The binder covers a surface of a fibrinogen C-terminal domain-containing protein from Lophotrochozoa. The patch is mostly loops, with a few helical residues, and mixes tyrosines and a tryptophan with several arginines. All structures and effects on binding described here come from computer prediction, not from laboratory measurement.

Target sequence: MENDGGGWTVIQRRMDGSQDFVLGWHYYAAGFGDLRREFWLGNRNLNFLTGLWPHELKITYAHYDAFSVGAEADKFPLTLGKYSGDAGDDMAYDNGMRFSTFEQDNDHYSGDCASALKGAWWHGYCTRANLNGLYLRGSYSGNWRGVFWAHWRGRRYSLRHTEMKIRRL

Starting binder, an 87-residue minibinder: QELDVELSNKELLEIFKILEAEAKKQGKTTLTPEDFEKAFRKWVKEQGIESKEIIDQFFIDFSEPWFEILEGGLEALEETIEELENQ

Edits are always to the binder, and every residue numbered 93 or higher belongs to the target.

## Step 1: L3A/I55E

Binder Leu3, in the N-terminal loop, forms a backbone hydrogen bond with target Asn143, while Ile55 in helix 3 grazes Tyr109. As a result of L3A/I55E, much predicted affinity is lost.

Ala3 only brushes Gly142, and Glu55 stays marginal. Binder Val5 picks up Asn143, but Asp4 stops packing on Gly142 and Glu64 on Arg155. The smaller side chain may let the loop shift, though the new charge at 55 could also be responsible.

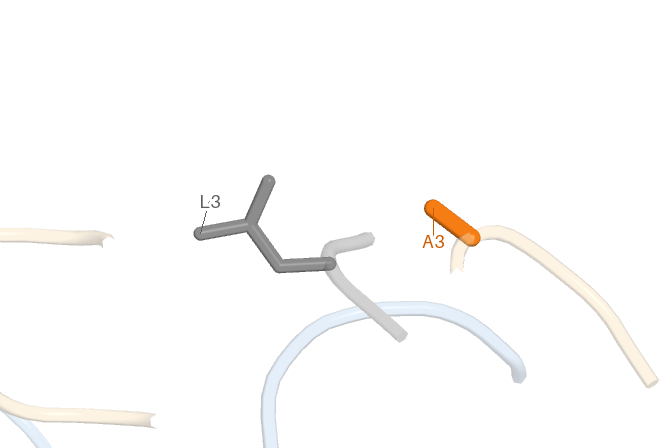
L3A, with the old binder laid onto the new pose and no target residue near enough to draw; close-ups show old side chains in gray, new ones in orange and target residues in blue. Dashes in these pictures mark polar contacts in a single prediction; a bond that most other predictions lack is treated as absent in the text.

## Step 2: E2G/E37Q

Binder Glu2 forms a salt bridge with target Arg145. Glu37, in helix 2, lies against Tyr109 and Tyr125 and hydrogen-bonds to Ser110. Predicted affinity for the E2G/E37Q variant goes down sharply.

The variant has no reliable placement, so new contacts cannot be read. Removing two acids that face an arginine-rich patch plausibly weakens the modelled attraction.

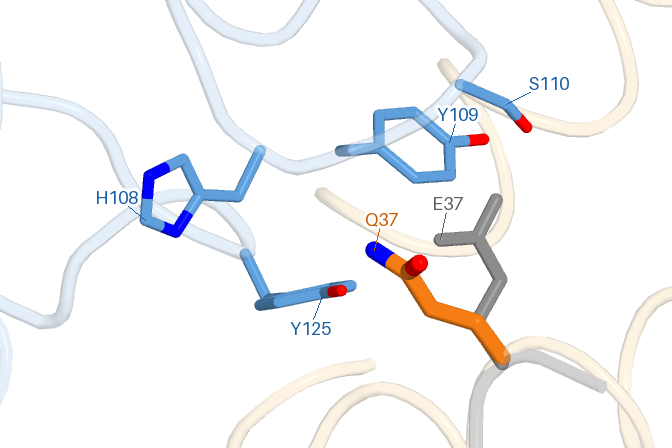
E37Q laid onto the earlier design's pose, with target His108, Tyr109, Ser110 and Tyr125.

## Step 3: Q57L/I60V

In helix 3, binder Gln57 hydrogen-bonds to target Asn143 and the Ala116 backbone, and Ile60 rests on Ala116, Leu117 and Trp144. The Q57L/I60V variant is predicted to bind more strongly than the running best.

Leu57 packs against Ala116 and Asn143, and Val60 keeps Leu117 and Trp144. Binder Asp56 gains contact with Gly111, and Glu71 a hydrogen bond to Tyr93. The pair may seat the helix better on this nonpolar spot. Both edits are carried forward.

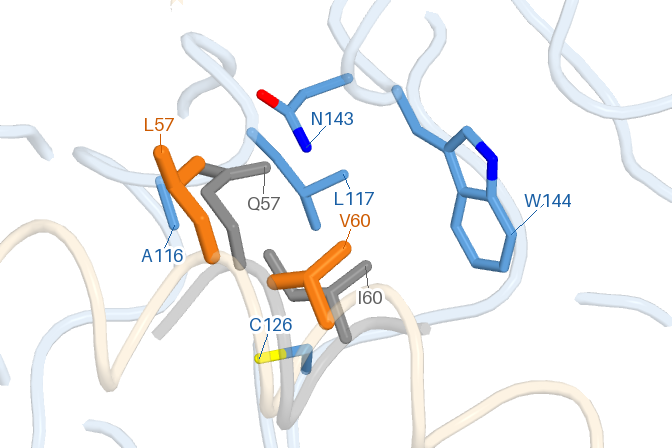
I60V and Q57L, with target Ala116, Leu117, Cys126, Asn143 and Trp144.

## Step 4: V60F/E68K

Binder Val60 sits on target Leu117 and Trp144, and Glu68, further along helix 3, pairs with Arg128. Predicted status of V60F/E68K: affinity greatly diminished versus the running best.

Phe60 additionally reaches Cys126, Phe148 and Arg155, but Lys68 has no lasting partner and the Glu71 bond to Tyr93 disappears. Charge reversal beside an arginine, or crowding by the ring, probably outweighs the added packing.

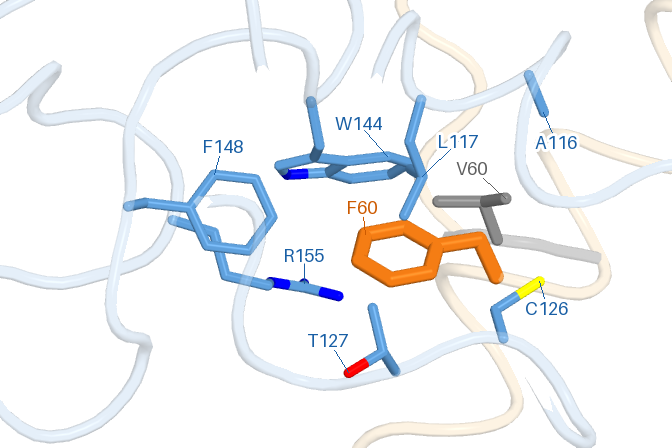
V60F, with target Ala116, Leu117, Cys126, Thr127, Trp144, Phe148 and Arg155.

## Step 5: P33M/F40Y

In helix 2, binder Pro33 rests on target Tyr125 and Phe40 skims Tyr109. With P33M/F40Y, predicted affinity is lost.

Both new residues keep those contacts. Binder Leu3 gains a backbone bond to Asn143, but Arg41 loses its bond to Tyr109 and Trp66 leaves Tyr125. Extra bulk may displace these neighbors.

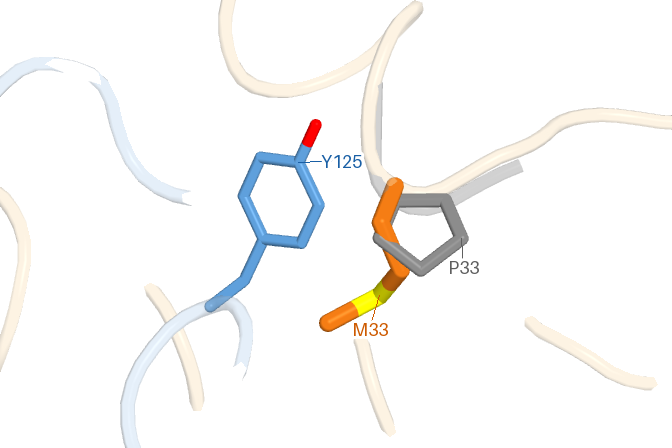
P33M, with target Tyr125.

## Step 6: E2Q/D56E

Binder Glu2 pairs with target Arg145. Asp56, in helix 3, lies against Tyr109 and Gly111, hydrogen-bonding to Tyr109 and the Asp112 backbone. Predicted affinity for E2Q/D56E falls steeply.

No dependable pose emerges. As in step 2, position 2 loses its charge. Glu56 keeps its own, but may be too long for the bonds that aspartate makes.

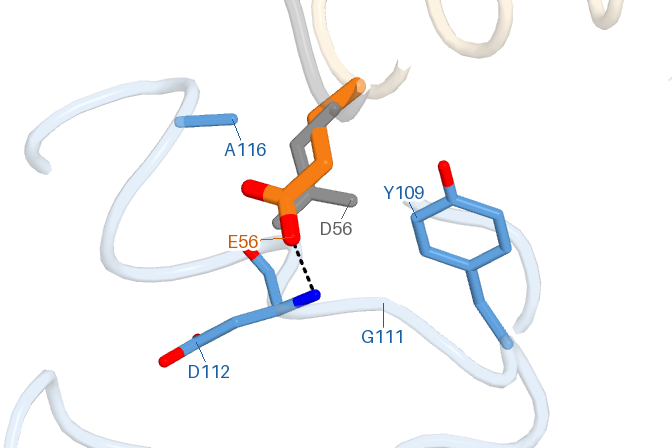
D56E, with target Tyr109, Gly111, Asp112 and Ala116.

## Step 7: E46Q/D61E/E64Q

Binder Glu46, in helix 2, has no lasting target contact. In helix 3, Asp61 grazes Trp144, while Glu64 packs on Trp144 and forms salt bridges with Arg128 and Arg155. This variant is expected to bind more weakly than the running best.

Gln46 remains unengaged, Glu61 reaches Trp144 and Arg156, and Gln64 hydrogen-bonds to Arg155 and the Thr127 backbone. However, binder Arg41 and Glu71 lose their bonds to Tyr109 and Tyr93. These trades do not single out a cause.

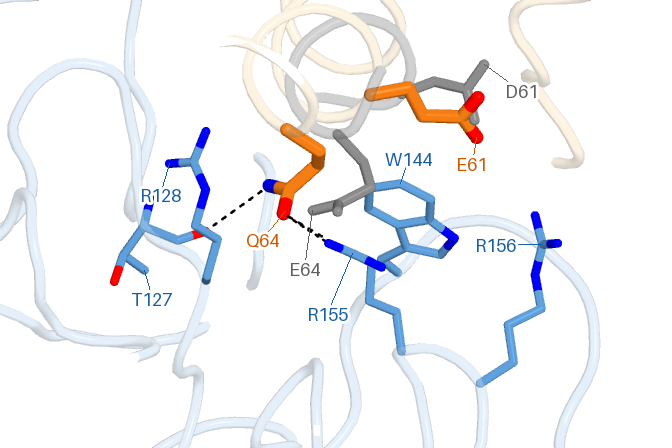
E64Q and D61E, with target Thr127, Arg128, Trp144, Arg155 and Arg156.

## Step 8: R41Q/W66L/F67Y

Binder Arg41, in helix 2, hydrogen-bonds to target Tyr109 and Ser110. In helix 3, Trp66 lies on Tyr125, and Phe67 on Tyr93, Thr127 and Arg128. Predicted status of R41Q/W66L/F67Y: affinity improved over the running best.

Gln41 keeps Ser110, and Leu66 leaves the interface. Tyr67 packs on Tyr93 and Tyr125 and hydrogen-bonds to the Tyr125 backbone, while binder Glu34 also engages Tyr125. The added hydroxyl and the removed positive charge may both help. All three edits are kept.

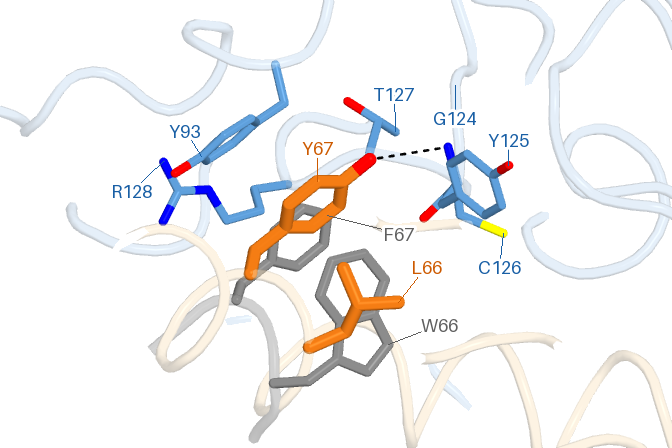
F67Y and W66L, with target Tyr93, Gly124, Tyr125, Cys126, Thr127 and Arg128.

## Step 9: E14Q/P33G

Binder Glu14, in helix 1, is off the interface, and Pro33 rests on target Tyr125. As a result of E14Q/P33G, predicted affinity is essentially neither gained nor lost.

Gln14 stays clear and Gly33 scarcely reaches Tyr125. Binder Leu66 now packs there and Glu34 switches to a backbone bond, which may compensate. The running best is unchanged.

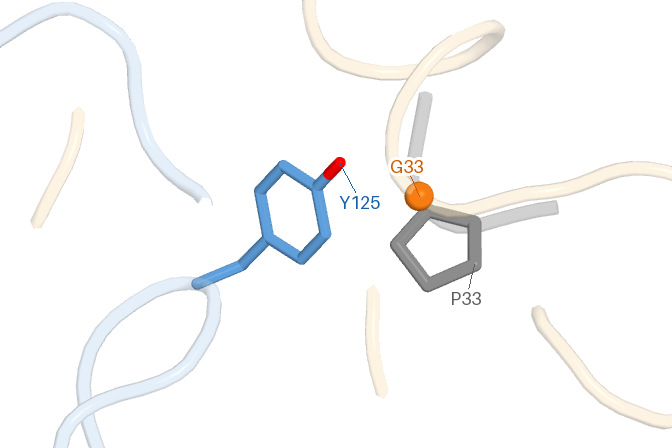
P33G, with target Tyr125.

## Step 10: K17R/P33G/D61E

Binder Lys17, in helix 1, has no regular target partner, Pro33 lies on Tyr125, and Asp61 brushes Trp144. Predicted affinity for this variant goes down.

Arg17 stays unengaged and Gly33 marginal. Glu61 packs on Trp144 and pairs with Arg156, while binder Asp4 loses that arginine and Leu3 its bond to Asn143. Since P33G was tolerated in step 9, suspicion falls on D61E, also present in step 7. Here it may compete with the N-terminal loop.

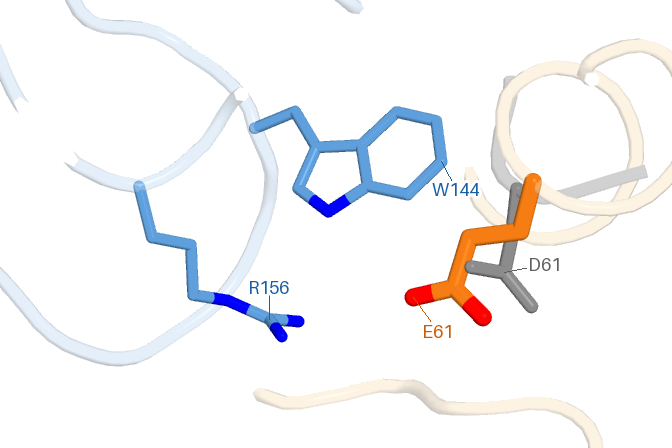
D61E, with target Trp144 and Arg156.

## Step 11: S8T/P33A/E50T

Binder loop residues Ser8 and Glu50 make no sustained target contact, and Pro33 touches Tyr125. This variant is expected to bind on par with the running best.

Both threonines stay off the interface. Ala33 still meets Tyr125, although binder Glu34 lets go of it, suggesting that a small residue suffices at 33. None of these edits is kept.

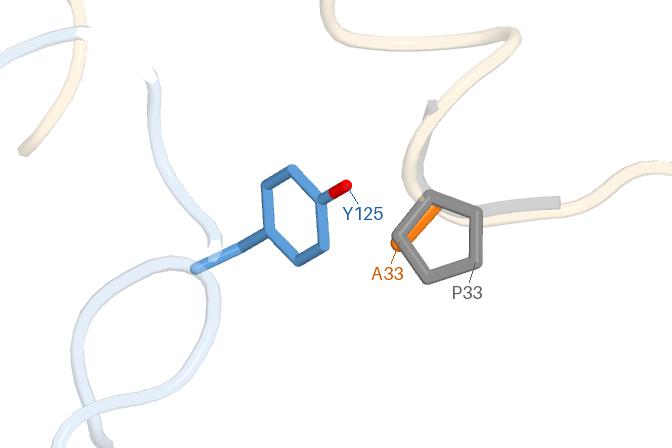
P33A, with target Tyr125.

## Step 12: D4Q/D56G/E71K

Binder Asp4 pairs with target Arg156, packs on Gly142 and bonds through its backbone to Asn143. Asp56 grips the loop from Tyr109 to Asp112, and Glu71, in helix 3, hydrogen-bonds to Tyr93. Predicted status of D4Q/D56G/E71K: affinity far below the running best.

The model finds no convincing pose. Three interacting acids vanish together, and glycine may also loosen helix 3, so blame cannot be divided.

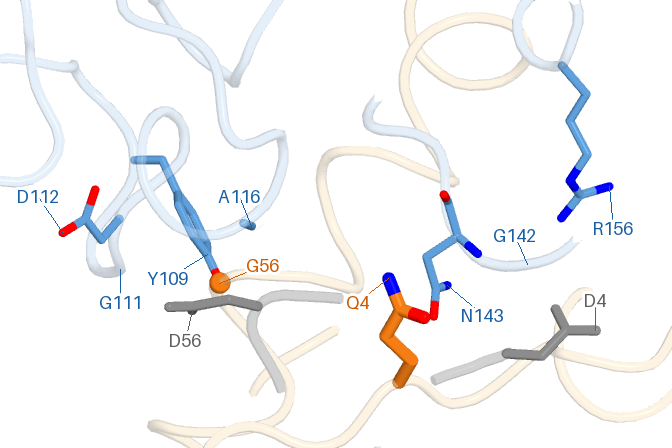
D4Q and D56G laid onto the earlier design's pose, with target Tyr109, Gly111, Asp112, Ala116, Gly142, Asn143 and Arg156.

## Step 13: S63T/E64Q

In helix 3, binder Ser63 grazes target Tyr125 and Cys126, while Glu64 packs on Trp144 and Arg155 and forms a salt bridge with the latter. As a result of S63T/E64Q, predicted affinity is gained.

Thr63 also brushes Trp144. Gln64 keeps its packing and hydrogen-bonds to Arg155, while binder Glu34 and Tyr67 stop packing on Tyr125. The contacts offer little explanation, and E64Q was part of a loss in step 7, so it may be merely tolerated. Both edits go forward.

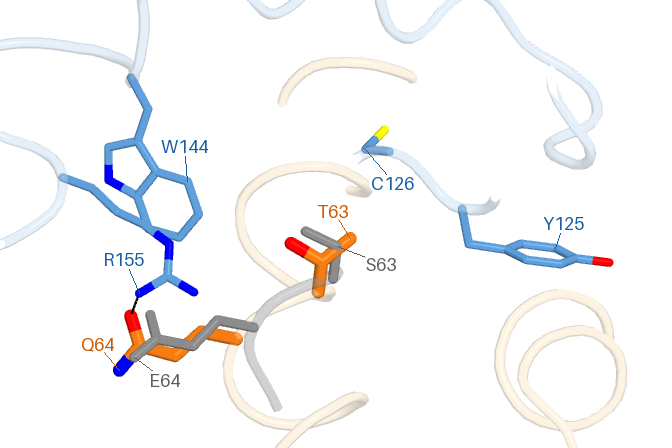
E64Q and S63T, with target Tyr125, Cys126, Trp144 and Arg155.

## Step 14: L57N/L70F

In helix 3, binder Leu57 lies against target Asn143 and Leu70 against Tyr93. Predicted affinity for L57N/L70F stays about the same.

Asn57 adds a hydrogen bond to Asn143, and Phe70 keeps Tyr93. Binder Asp61 takes over Arg155 from Gln64, and Val5 loses its backbone bond to Asn143. The exchanges seem to cancel, and the running best stands.

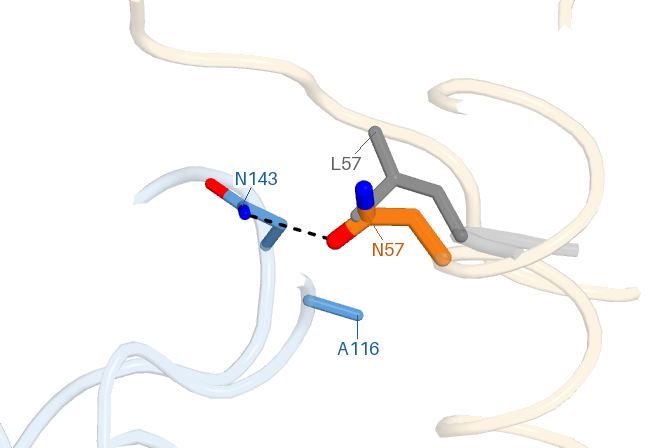
L57N, with target Ala116 and Asn143.

## Step 15: F40A/Q64N/E71Y

Binder Phe40 skims target Tyr109, Gln64 engages Trp144 and Arg155, and Glu71 bonds to Tyr93. This variant is predicted to bind far more weakly than the running best.

Its placement is too uncertain to read. Asn64 may fall short of its partners, Tyr71 removes an acid, and Ala40 could undermine the binder's own packing.

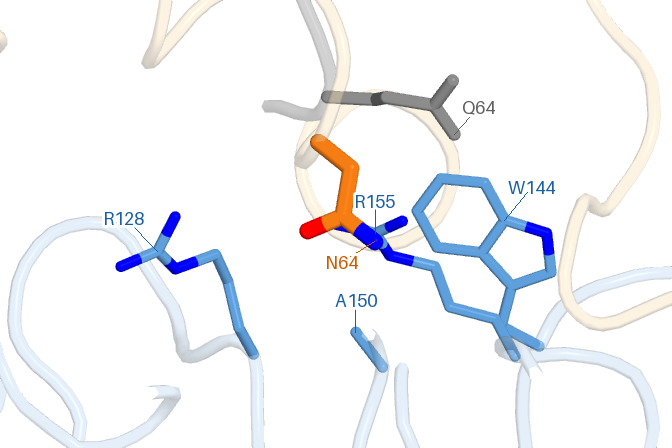
Q64N laid onto the earlier design's pose, with target Arg128, Trp144, Ala150 and Arg155.

## What the target wants

The best design comes from step 13 and carries R41Q/Q57L/I60V/S63T/E64Q/W66L/F67Y. It has a confidently modelled interface and is predicted to bind far better than the start.

Final sequence: QELDVELSNKELLEIFKILEAEAKKQGKTTLTPEDFEKAFQKWVKEQGIESKEIIDLFFVDFTQPLYEILEGGLEALEETIEELENQ

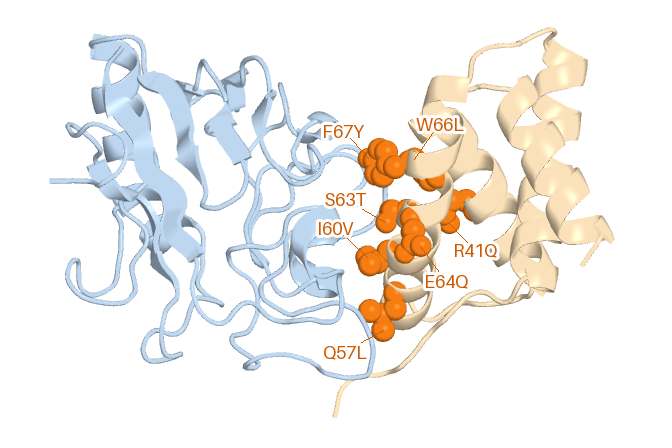
The final complex, with the target in pale blue, the binder in pale orange and side chains that differ from the start as orange spheres.

The predictions favor a helix 3 that lays Phe59 on target Tyr109, Tyr125 and Cys126, and a compact nonpolar residue at 60 on Leu117 and Trp144. They favor a long polar side chain at 64 for Arg155, with charge optional, and tyrosine at 67 to meet Tyr93 and the Tyr125 backbone. Around this center, binder Asp56, Glu37 and Gln41 bond to the target loop from Tyr109 to Asp112, and Glu71 bonds to Tyr93. The N-terminal loop holds Asn143 through its backbone and Arg156 through Asp4 and Glu6. Position 33 accepts small residues, and 57 and 70 show some latitude.

Because edits came in groups, the warnings are provisional. The predictions disfavor replacing the acids at 2, 4, 37, 56, 68 and 71, changing Leu3 or Phe40, lengthening Asp61, shortening residue 64 and putting a large ring at 60. An added salt bridge or broader packing does not by itself ensure better predicted binding.